Substitutions in a nanobody against a chalcone isomerase domain-containing protein

Target, from a Gammaproteobacteria bacterium: MRALCGALLLVLSNLASADLTQAGAGTARWGMFKVYDAQFFTEANISLEQALSEQTPARLELCYVRSLSVENFIEGALRALPKRLTIDLQHAVDRLHVAYQPVRQGDCYHLDYKPEQGTALILNGKTLVHIDTPGFKALYFGIWLGDQPLSAVLKRNLSAGLKP

Starting nanobody: QVQLVESGGGLVQAGGSLRLSCAASGYTENIVILGWFRQAPGKEREGVAAMSWRGDSTLYADSVKGRFTISRDKGKNTVYLQMDSLKPEDTATYYCAASIYEGNYGEFTQWGQGTQVTVSS

Computed backbone of the complex, before any changes:
Amino acid sequence: MRALCGALLLVLSNLASADLTQAGAGTARWGMFKVYDAQFFTEANISLEQALSEQTPARLELCYVRSLSVENFIEGALRALPKRLTIDLQHAVDRLHVAYQPVRQGDCYHLDYKPEQGTALILNGKTLVHIDTPGFKALYFGIWLGDQPLSAVLKRNLSAGLKP
Amino acid sequence: QVQLVESGGGLVQAGGSLRLSCAASGYTENIVILGWFRQAPGKEREGVAAMSWRGDSTLYADSVKGRFTISRDKGKNTVYLQMDSLKPEDTATYYCAASIYEGNYGEFTQWGQGTQVTVSS
Repeated sequence: MRALCGALLLVLSNLASADLTQAGAGTARWGMFKVYDAQFFTEANISLEQALSEQTPARLELCYVRSLSVENFIEGALRALPKRLTIDLQHAVDRLHVAYQPVRQGDCYHLDYKPEQGTALILNGKTLVHIDTPGFKALYFGIWLGDQPLSAVLKRNLSAGLKP
Repeated sequence: QVQLVESGGGLVQAGGSLRLSCAASGYTENIVILGWFRQAPGKEREGVAAMSWRGDSTLYADSVKGRFTISRDKGKNTVYLQMDSLKPEDTATYYCAASIYEGNYGEFTQWGQGTQVTVSS
């Protein structure tokens, strides 16, 4: 078992990032038009409240089957976000919204949160922006998983594997 | 409450054009998506086109891409479906529908009564 010991420092960092479990999956629709498939990843055997805490890594993957403009992403987010934010959280939202790019069929966005590092917005494996503002993870993941989500059905499906 | 009223249907020869209109009235501030659906006799209802109410995103069924265009008049609560290069297979009752944001983004819960489009060969 020398190979496991010899890679311990580097492999442990990779194993930590690879420990996420799929908590759920769902599809976003405009009626009969499928727009994107979503998957939510976090630690195994935790509640939704724990999954949204800043101590817990989480990843939301959105893979589009239709082309959408940036304005559609922003409209959806603004509907689900609180109307009043602290100055720092408003700046963080603005930075992320400026970084959005239009999608075509087959494009995938990830929101990838790591404790102590913050949230990365990733399009097809390329990081577009990194946000480390305290409170941003719960705020922005809350669009899909919060108390006032875009879709109650999608929230239920994305969180189906989490503990009550 | 949102009311949707379609107009512009009729009889047209194959290869011709029609423009459908959908006028939205009532409590329209919560509309997020407006779409066109159709149902031919003996067939299931299908989506034709949809657009975001405040943005510029549009979606089309594959069978109508390049022939149909959904658009909106920003000065009115009206959405249009321009139908060009019509085929007999486009014969159906066309319905306008709206998605109203109440934690159910993308679900169409308000429907018009429909307008008939008949394309003769």

Numbering runs sequentially along each chain, without an antibody scheme. All structures and outcomes here are model predictions, untested by experiment.

The target site combines a largely hydrophobic strand-and-loop patch (W30, G31, M32, F33), a polar helix (E71, N72, E75, R79) and a stretch around L150. The nanobody starts with I33, F37, A50, L59 and F108 on the patch, CDR2 beside the helix, and CDR3 making backbone hydrogen bonds to target G31, L150 and A152. Each candidate is compared with the baseline, the best design so far.

G55L/L59Y/G106A ranks far lower and yields no reliable pose. In the baseline, L59 rests on target W30, F33 and R66, while G106 bonds to the target's G31 backbone. All three side chains grow, so crowding is plausible, but its source is unresolved.

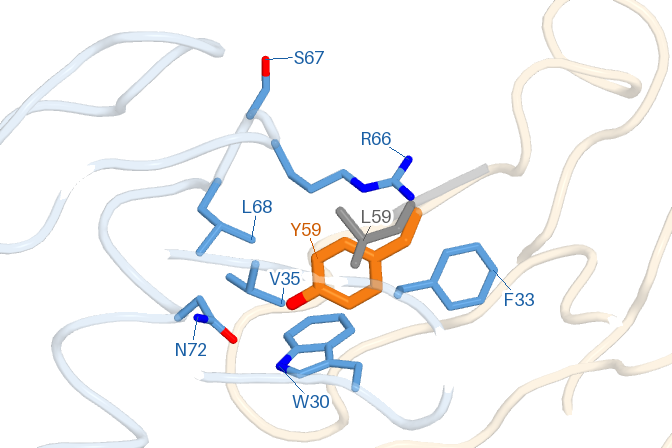
L59Y overlaid on the baseline pose near target W30, F33 and R66, with the old side chain gray, the new one orange and target residues blue. Here and below, any dashes link polar atoms that lie close in one sampled model; a bond that most other predictions lack is treated as absent in the text.

G55R/S57P/F108W is a large predicted loss, with no dependable placement. Proline cannot reproduce the hydroxyl bond from S57 to target S69, and tryptophan may be too big where F108 meets target W30 and G31.

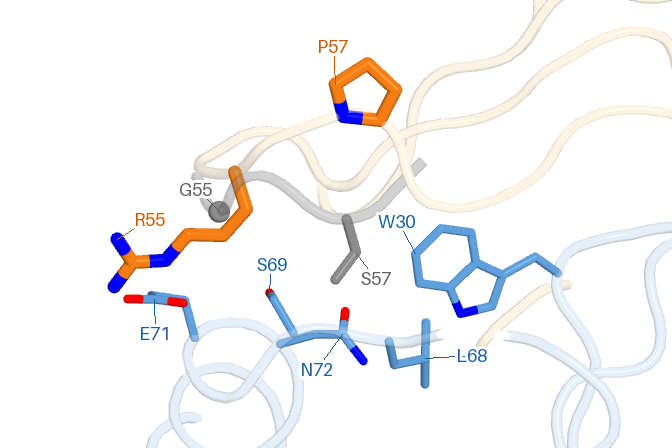
S57P and G55R overlaid on the baseline pose near target S69, E71 and N72.

V32Q/D56I/S57T/Y105L ranks higher and becomes the baseline. Q32 adds a hydrogen bond to target R79. I56 lies against target E71 and E75, removing an aspartate that probably repelled E71. T57 packs on target W30 and bonds to N72 and E75 instead of S69. L105 exchanges the tyrosine's contacts with target L150 for R79 and the G31 backbone. The pose shifts: binder S52 gains W30 and E75, while Y101 and G103 lose their hold around L150. The four substitutions share the credit.

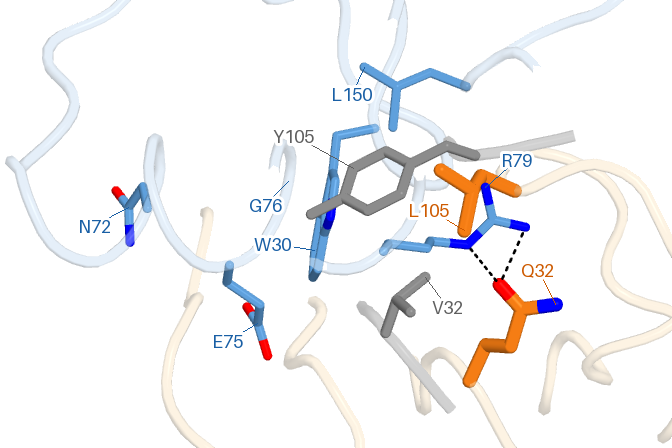
Y105L and V32Q near target R79 and L150.

A50W/M51F is predicted to be severely damaging, leaving the binding mode uncertain. The small A50 already touches target M32 and F33, so tryptophan may not fit. M51 only grazed target W30.

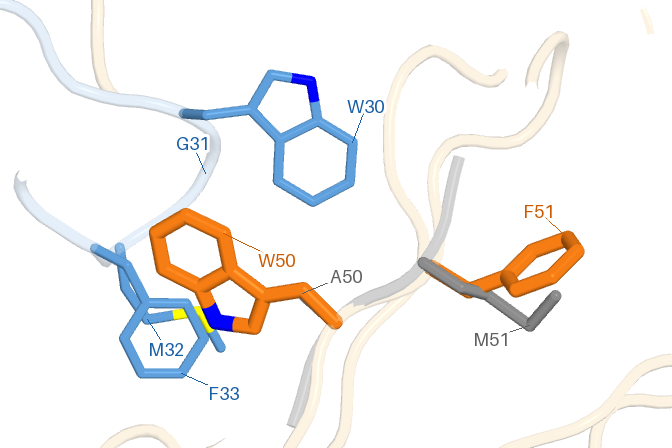
A50W and M51F overlaid on the baseline pose near target W30, M32 and F33.

T57H/L105D is a much poorer predicted binder. H57 keeps the threonine's partners, but D105 gives up target R79 and G31 for S151, and binder S52 and I56 lose target E75. The cost may lie in unsettling these neighbouring contacts.

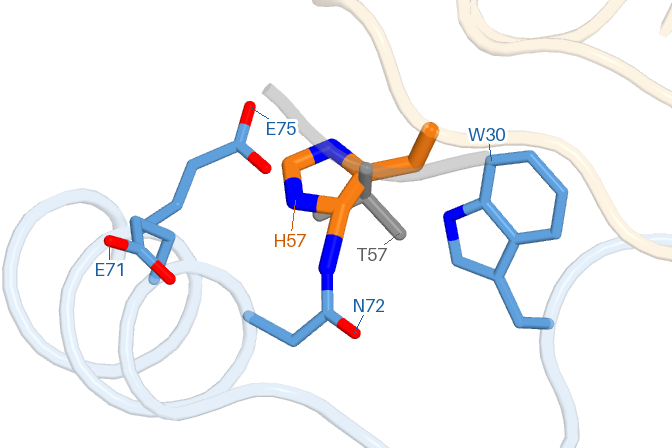
T57H among target W30, N72 and E75.

G35F/A50M/F108L ranks much lower, and no convincing complex emerges. All three binder positions face target M32. Enlarging two while trimming F108 probably spoils the fit around that methionine.

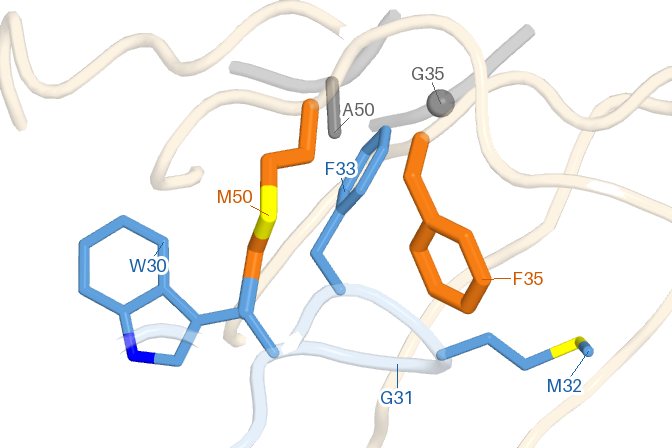
A50M and G35F near target M32 and F33.

With I33P/G106F the predicted loss is again large and the pose unreliable. I33 lay on target W30 and G31, and G106 just reached G31. Proline may distort CDR1, and a phenyl ring may crowd the target backbone.

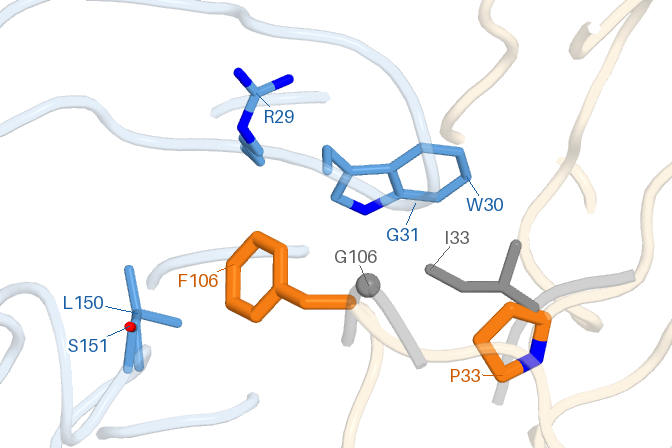
G106F and I33P overlaid on the baseline pose near target W30 and G31.

R54S/E102Q/G103H is predicted to bind more tightly and is carried forward. S54 hydrogen-bonds to target E75, which the long arginine only brushed. Q102, like the glutamate, has no steady partner, and H103 moves from the fringe of target R79 to that of L150–A152. The serine bond is the clearest new contact, though its contribution is not isolated.

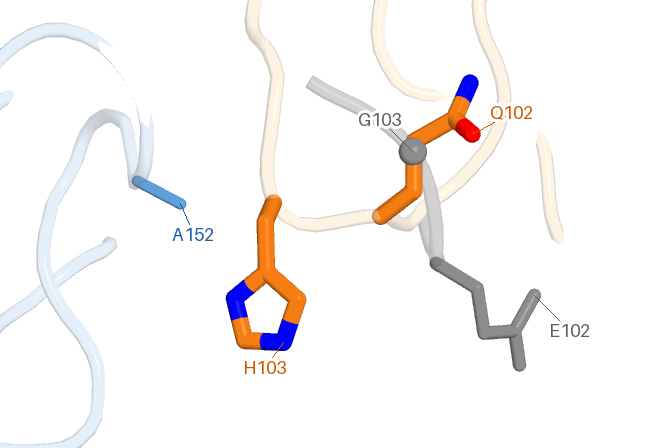
G103H and E102Q near target A152, with the old binder overlaid on the new pose.

I56P/T57D/L59I/G106L ranks far lower. I59 keeps the leucine's partners and L106 reaches target A28 and R29, but the pose shifts. P56 leaves target E71 and E75, while D57 turns toward S69, and both it and binder S52 lose W30 and E75. An aspartate probably suits this acidic neighbourhood poorly.

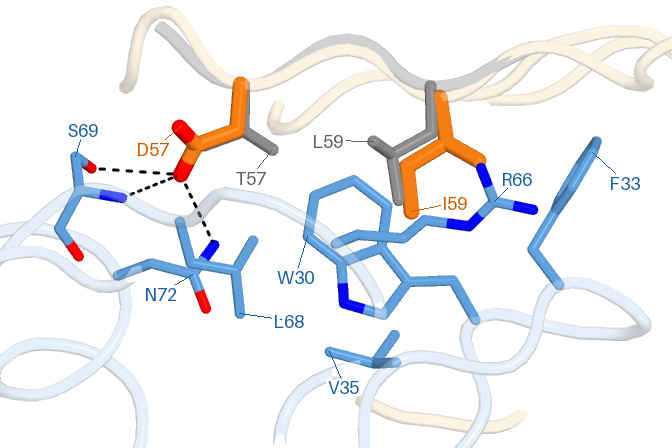
T57D and L59I near target W30, S69 and N72, with the old binder overlaid on the new pose.

M51W/S52M/I56K is predicted to be highly damaging and cannot be placed with confidence. S52 touched target W30 while bonding to E75, and methionine is larger and has no hydroxyl. The effects of enlarging M51 and charging position 56 cannot be separated from this.

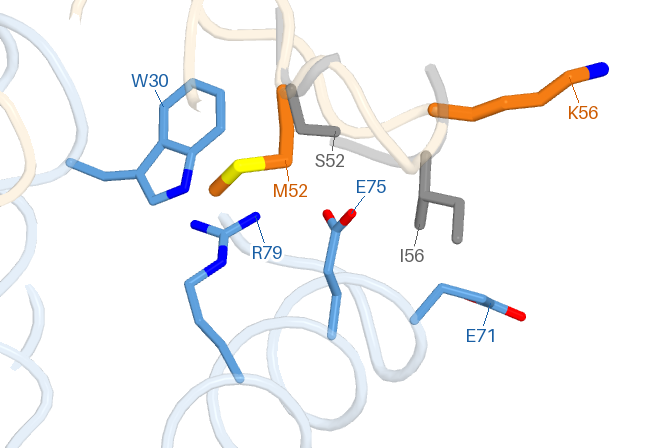
S52M and I56K overlaid on the baseline pose near target W30, E71 and E75.

S52V/T57K/G106A/F108L also ranks far lower, without a trustworthy pose. It removes both small hydroxyl residues bridging target W30 and E75, along with the ring on target G31 and M32. Any of these losses could matter.

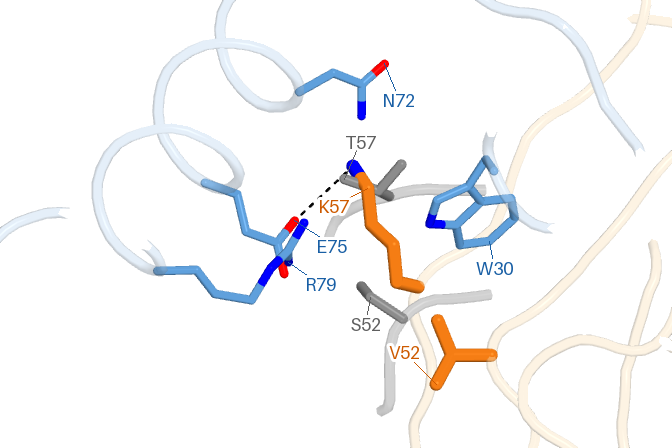
T57K and S52V near target W30, N72 and E75.

N104D/E107P/F108Y is predicted to bind more weakly. D104 settles on target S151, position 107 remains without a steady partner, and Y108 keeps the phenylalanine's contacts. Binder T57 loses some packing on target N72, but the contacts offer little explanation.

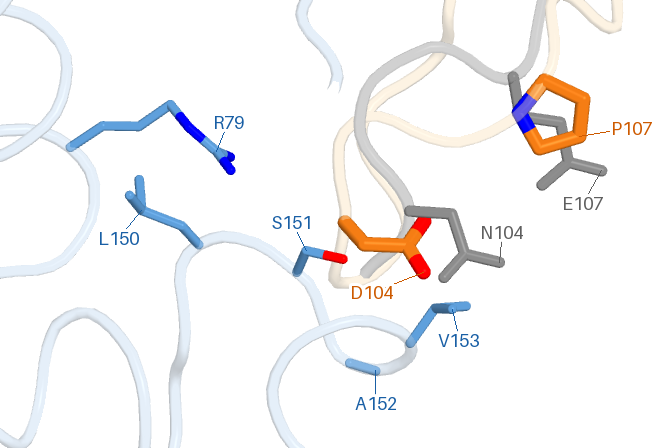
N104D and E107P near target S151 and A152.

Q102K/G106A is a predicted gain and becomes the baseline. The added methyl of A106 rests on target R29, whereas glycine scarcely reached G31. K102 only skims target R79 and L150, but neighbouring H103 now packs on Q148 and bonds to the P149 backbone, suggesting a better-seated CDR3. G106A also appeared in two heavy losses, so its partners or the earlier baselines probably explain those.

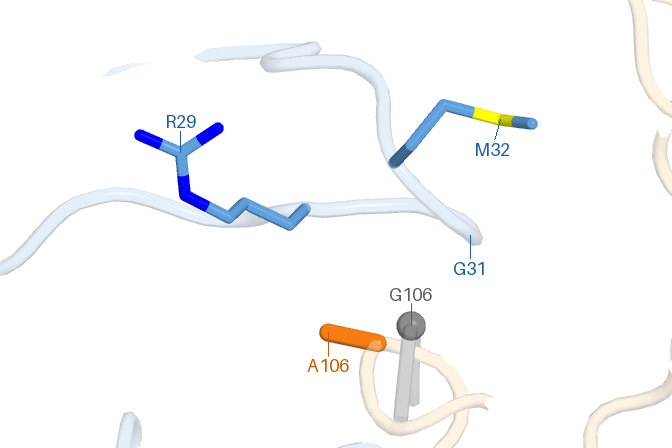
G106A near target R29 and G31.

I33L/I56H/H103W/L105Y ranks much lower, with the complex poorly defined. It alters I33 on target W30, I56 on E71 and E75, and L105 on R79 all at once. Tryptophan may also be unable to reproduce the bonds from H103 to target Q148 and P149.

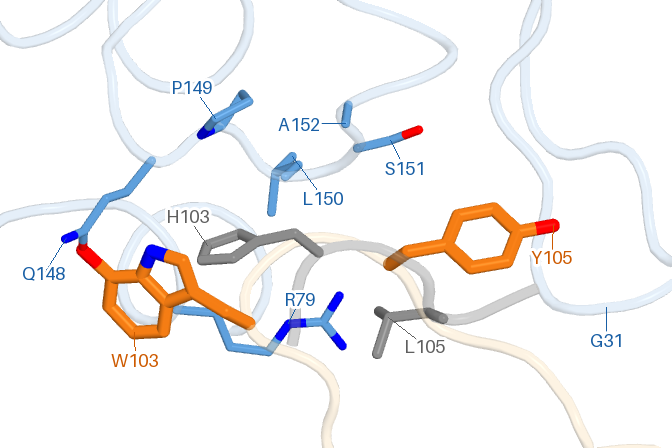
H103W and L105Y near target R79, Q148 and P149.

A50V/S54H/I56K/H103T is predicted to be tolerated, ranking about level, and the baseline stays. V50 keeps target F33 but loses M32. H54 drops the bond to target E75, while K56 trades packing for a backbone bond to that residue. T103 packs on target Q148 and P149 and retains the backbone bond to A152. Gains and losses may cancel, and neither S54 nor H103 appears indispensable.

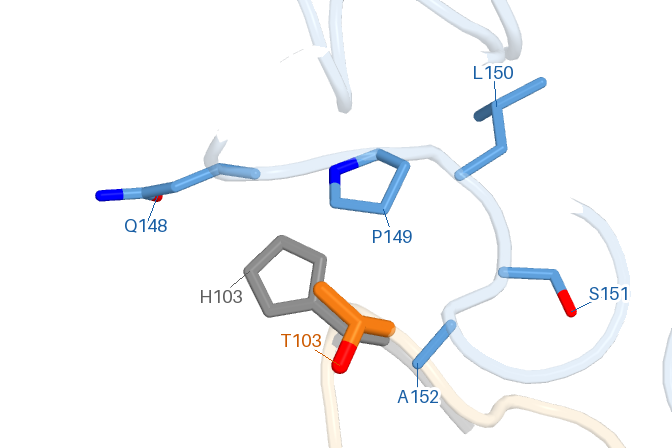
H103T near target Q148, P149 and A152.

H103F/A106G/F108Y is a poorer predicted binder. F103 still touches target Q148 but loses the hydrogen bonds to Q148, P149 and A152, and G106 gives up target R29. New bonds from Y108 and K102 to the target's G31 and R79 backbones apparently fail to compensate.

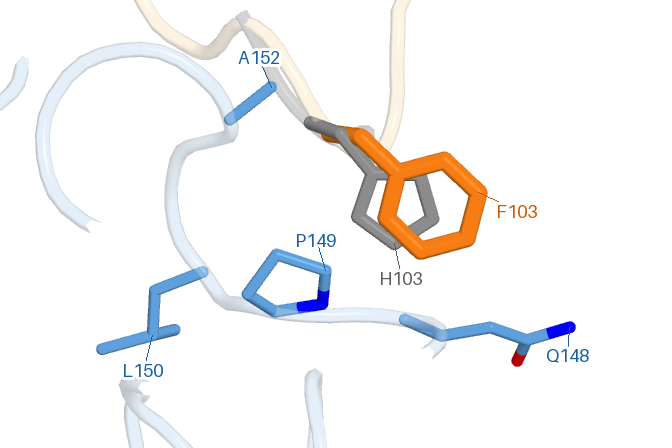
H103F near target Q148, P149 and A152.

T57I/L59F/K102N brings a large predicted loss and no credible pose. Isoleucine keeps threonine's branching but lacks the hydroxyl for target N72 and E75. F59 may crowd target W30 and F33, as Y59 may have done. K102 had little contact to lose.

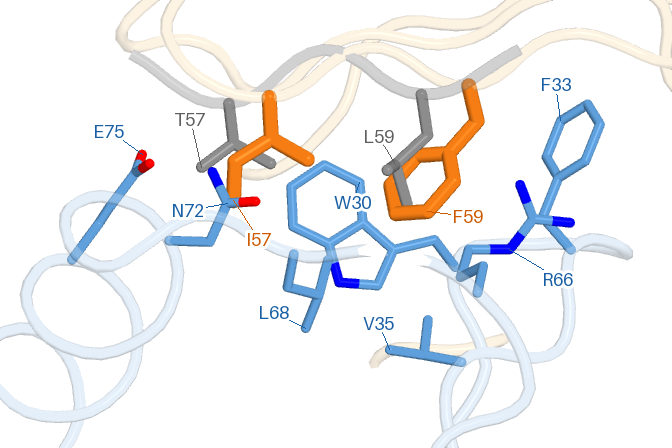
L59F and T57I near target W30, F33, N72 and E75.

T57S/L105Y/F108Y ranks far lower. S57 keeps its hydrogen bonds but stops packing on target N72, Y105 moves from target R79 to W30, and Y108 retains its partners. Binder I56 loses target E71, and H103 its bond to Q148. Several small slips may add up.

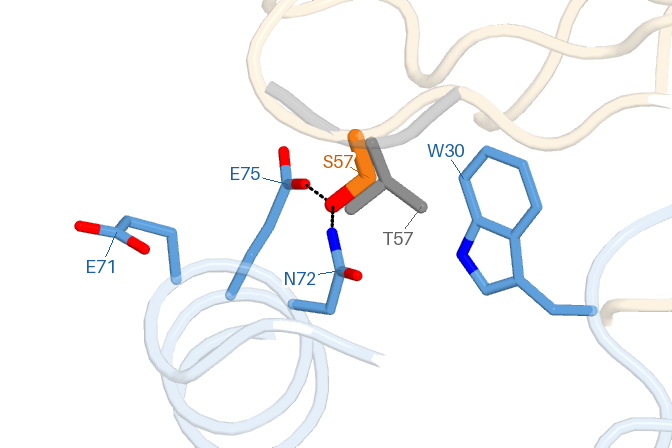
T57S among target W30, N72 and E75.

The best design carries V32Q/R54S/D56I/S57T/E102K/G103H/Y105L/G106A. It ranks far higher than the start and has a confidently predicted interface.

Final nanobody: QVQLVESGGGLVQAGGSLRLSCAASGYTENIQILGWFRQAPGKEREGVAAMSWSGITTLYADSVKGRFTISRDKGKNTVYLQMDSLKPEDTATYYCAASIYKHNLAEFTQWGQGTQVTVSS

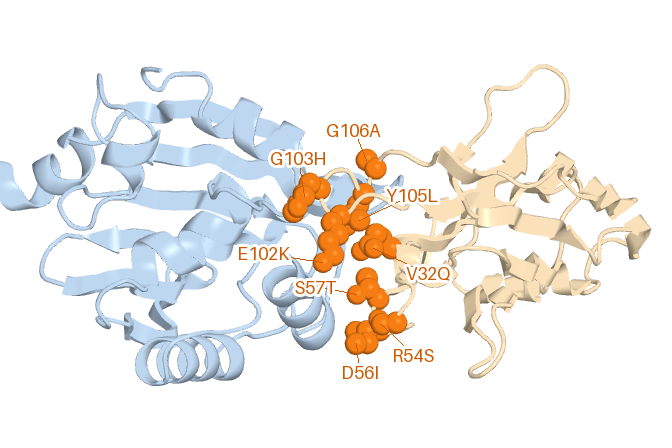
The final complex, with the target pale blue, the binder pale orange and side chains that differ from the start as orange spheres.

The predictions favor close-fitting nonpolar side chains over the target's W30–F33 patch: binder I33, F37, a small residue at 50, L59 and F108. Toward target N72 and E75 they favor small hydroxyl residues, especially S52 and T57, which also pack on W30. S54 adds a replaceable bond, and I56 covers target E71 and E75, although lysine there is tolerated in one combination. In CDR3 they favor histidine or possibly threonine at 103, bonding to the target's Q148–A152 stretch, leucine at 105 against R79 and alanine at 106 against R29.

They disfavor bulky residues at binder positions 50, 52 and 106, aromatics at 59, aspartate at 56 or 57, proline at contact positions, and replacing F108. Every substitution came in a group, so these preferences are inferences from combinations.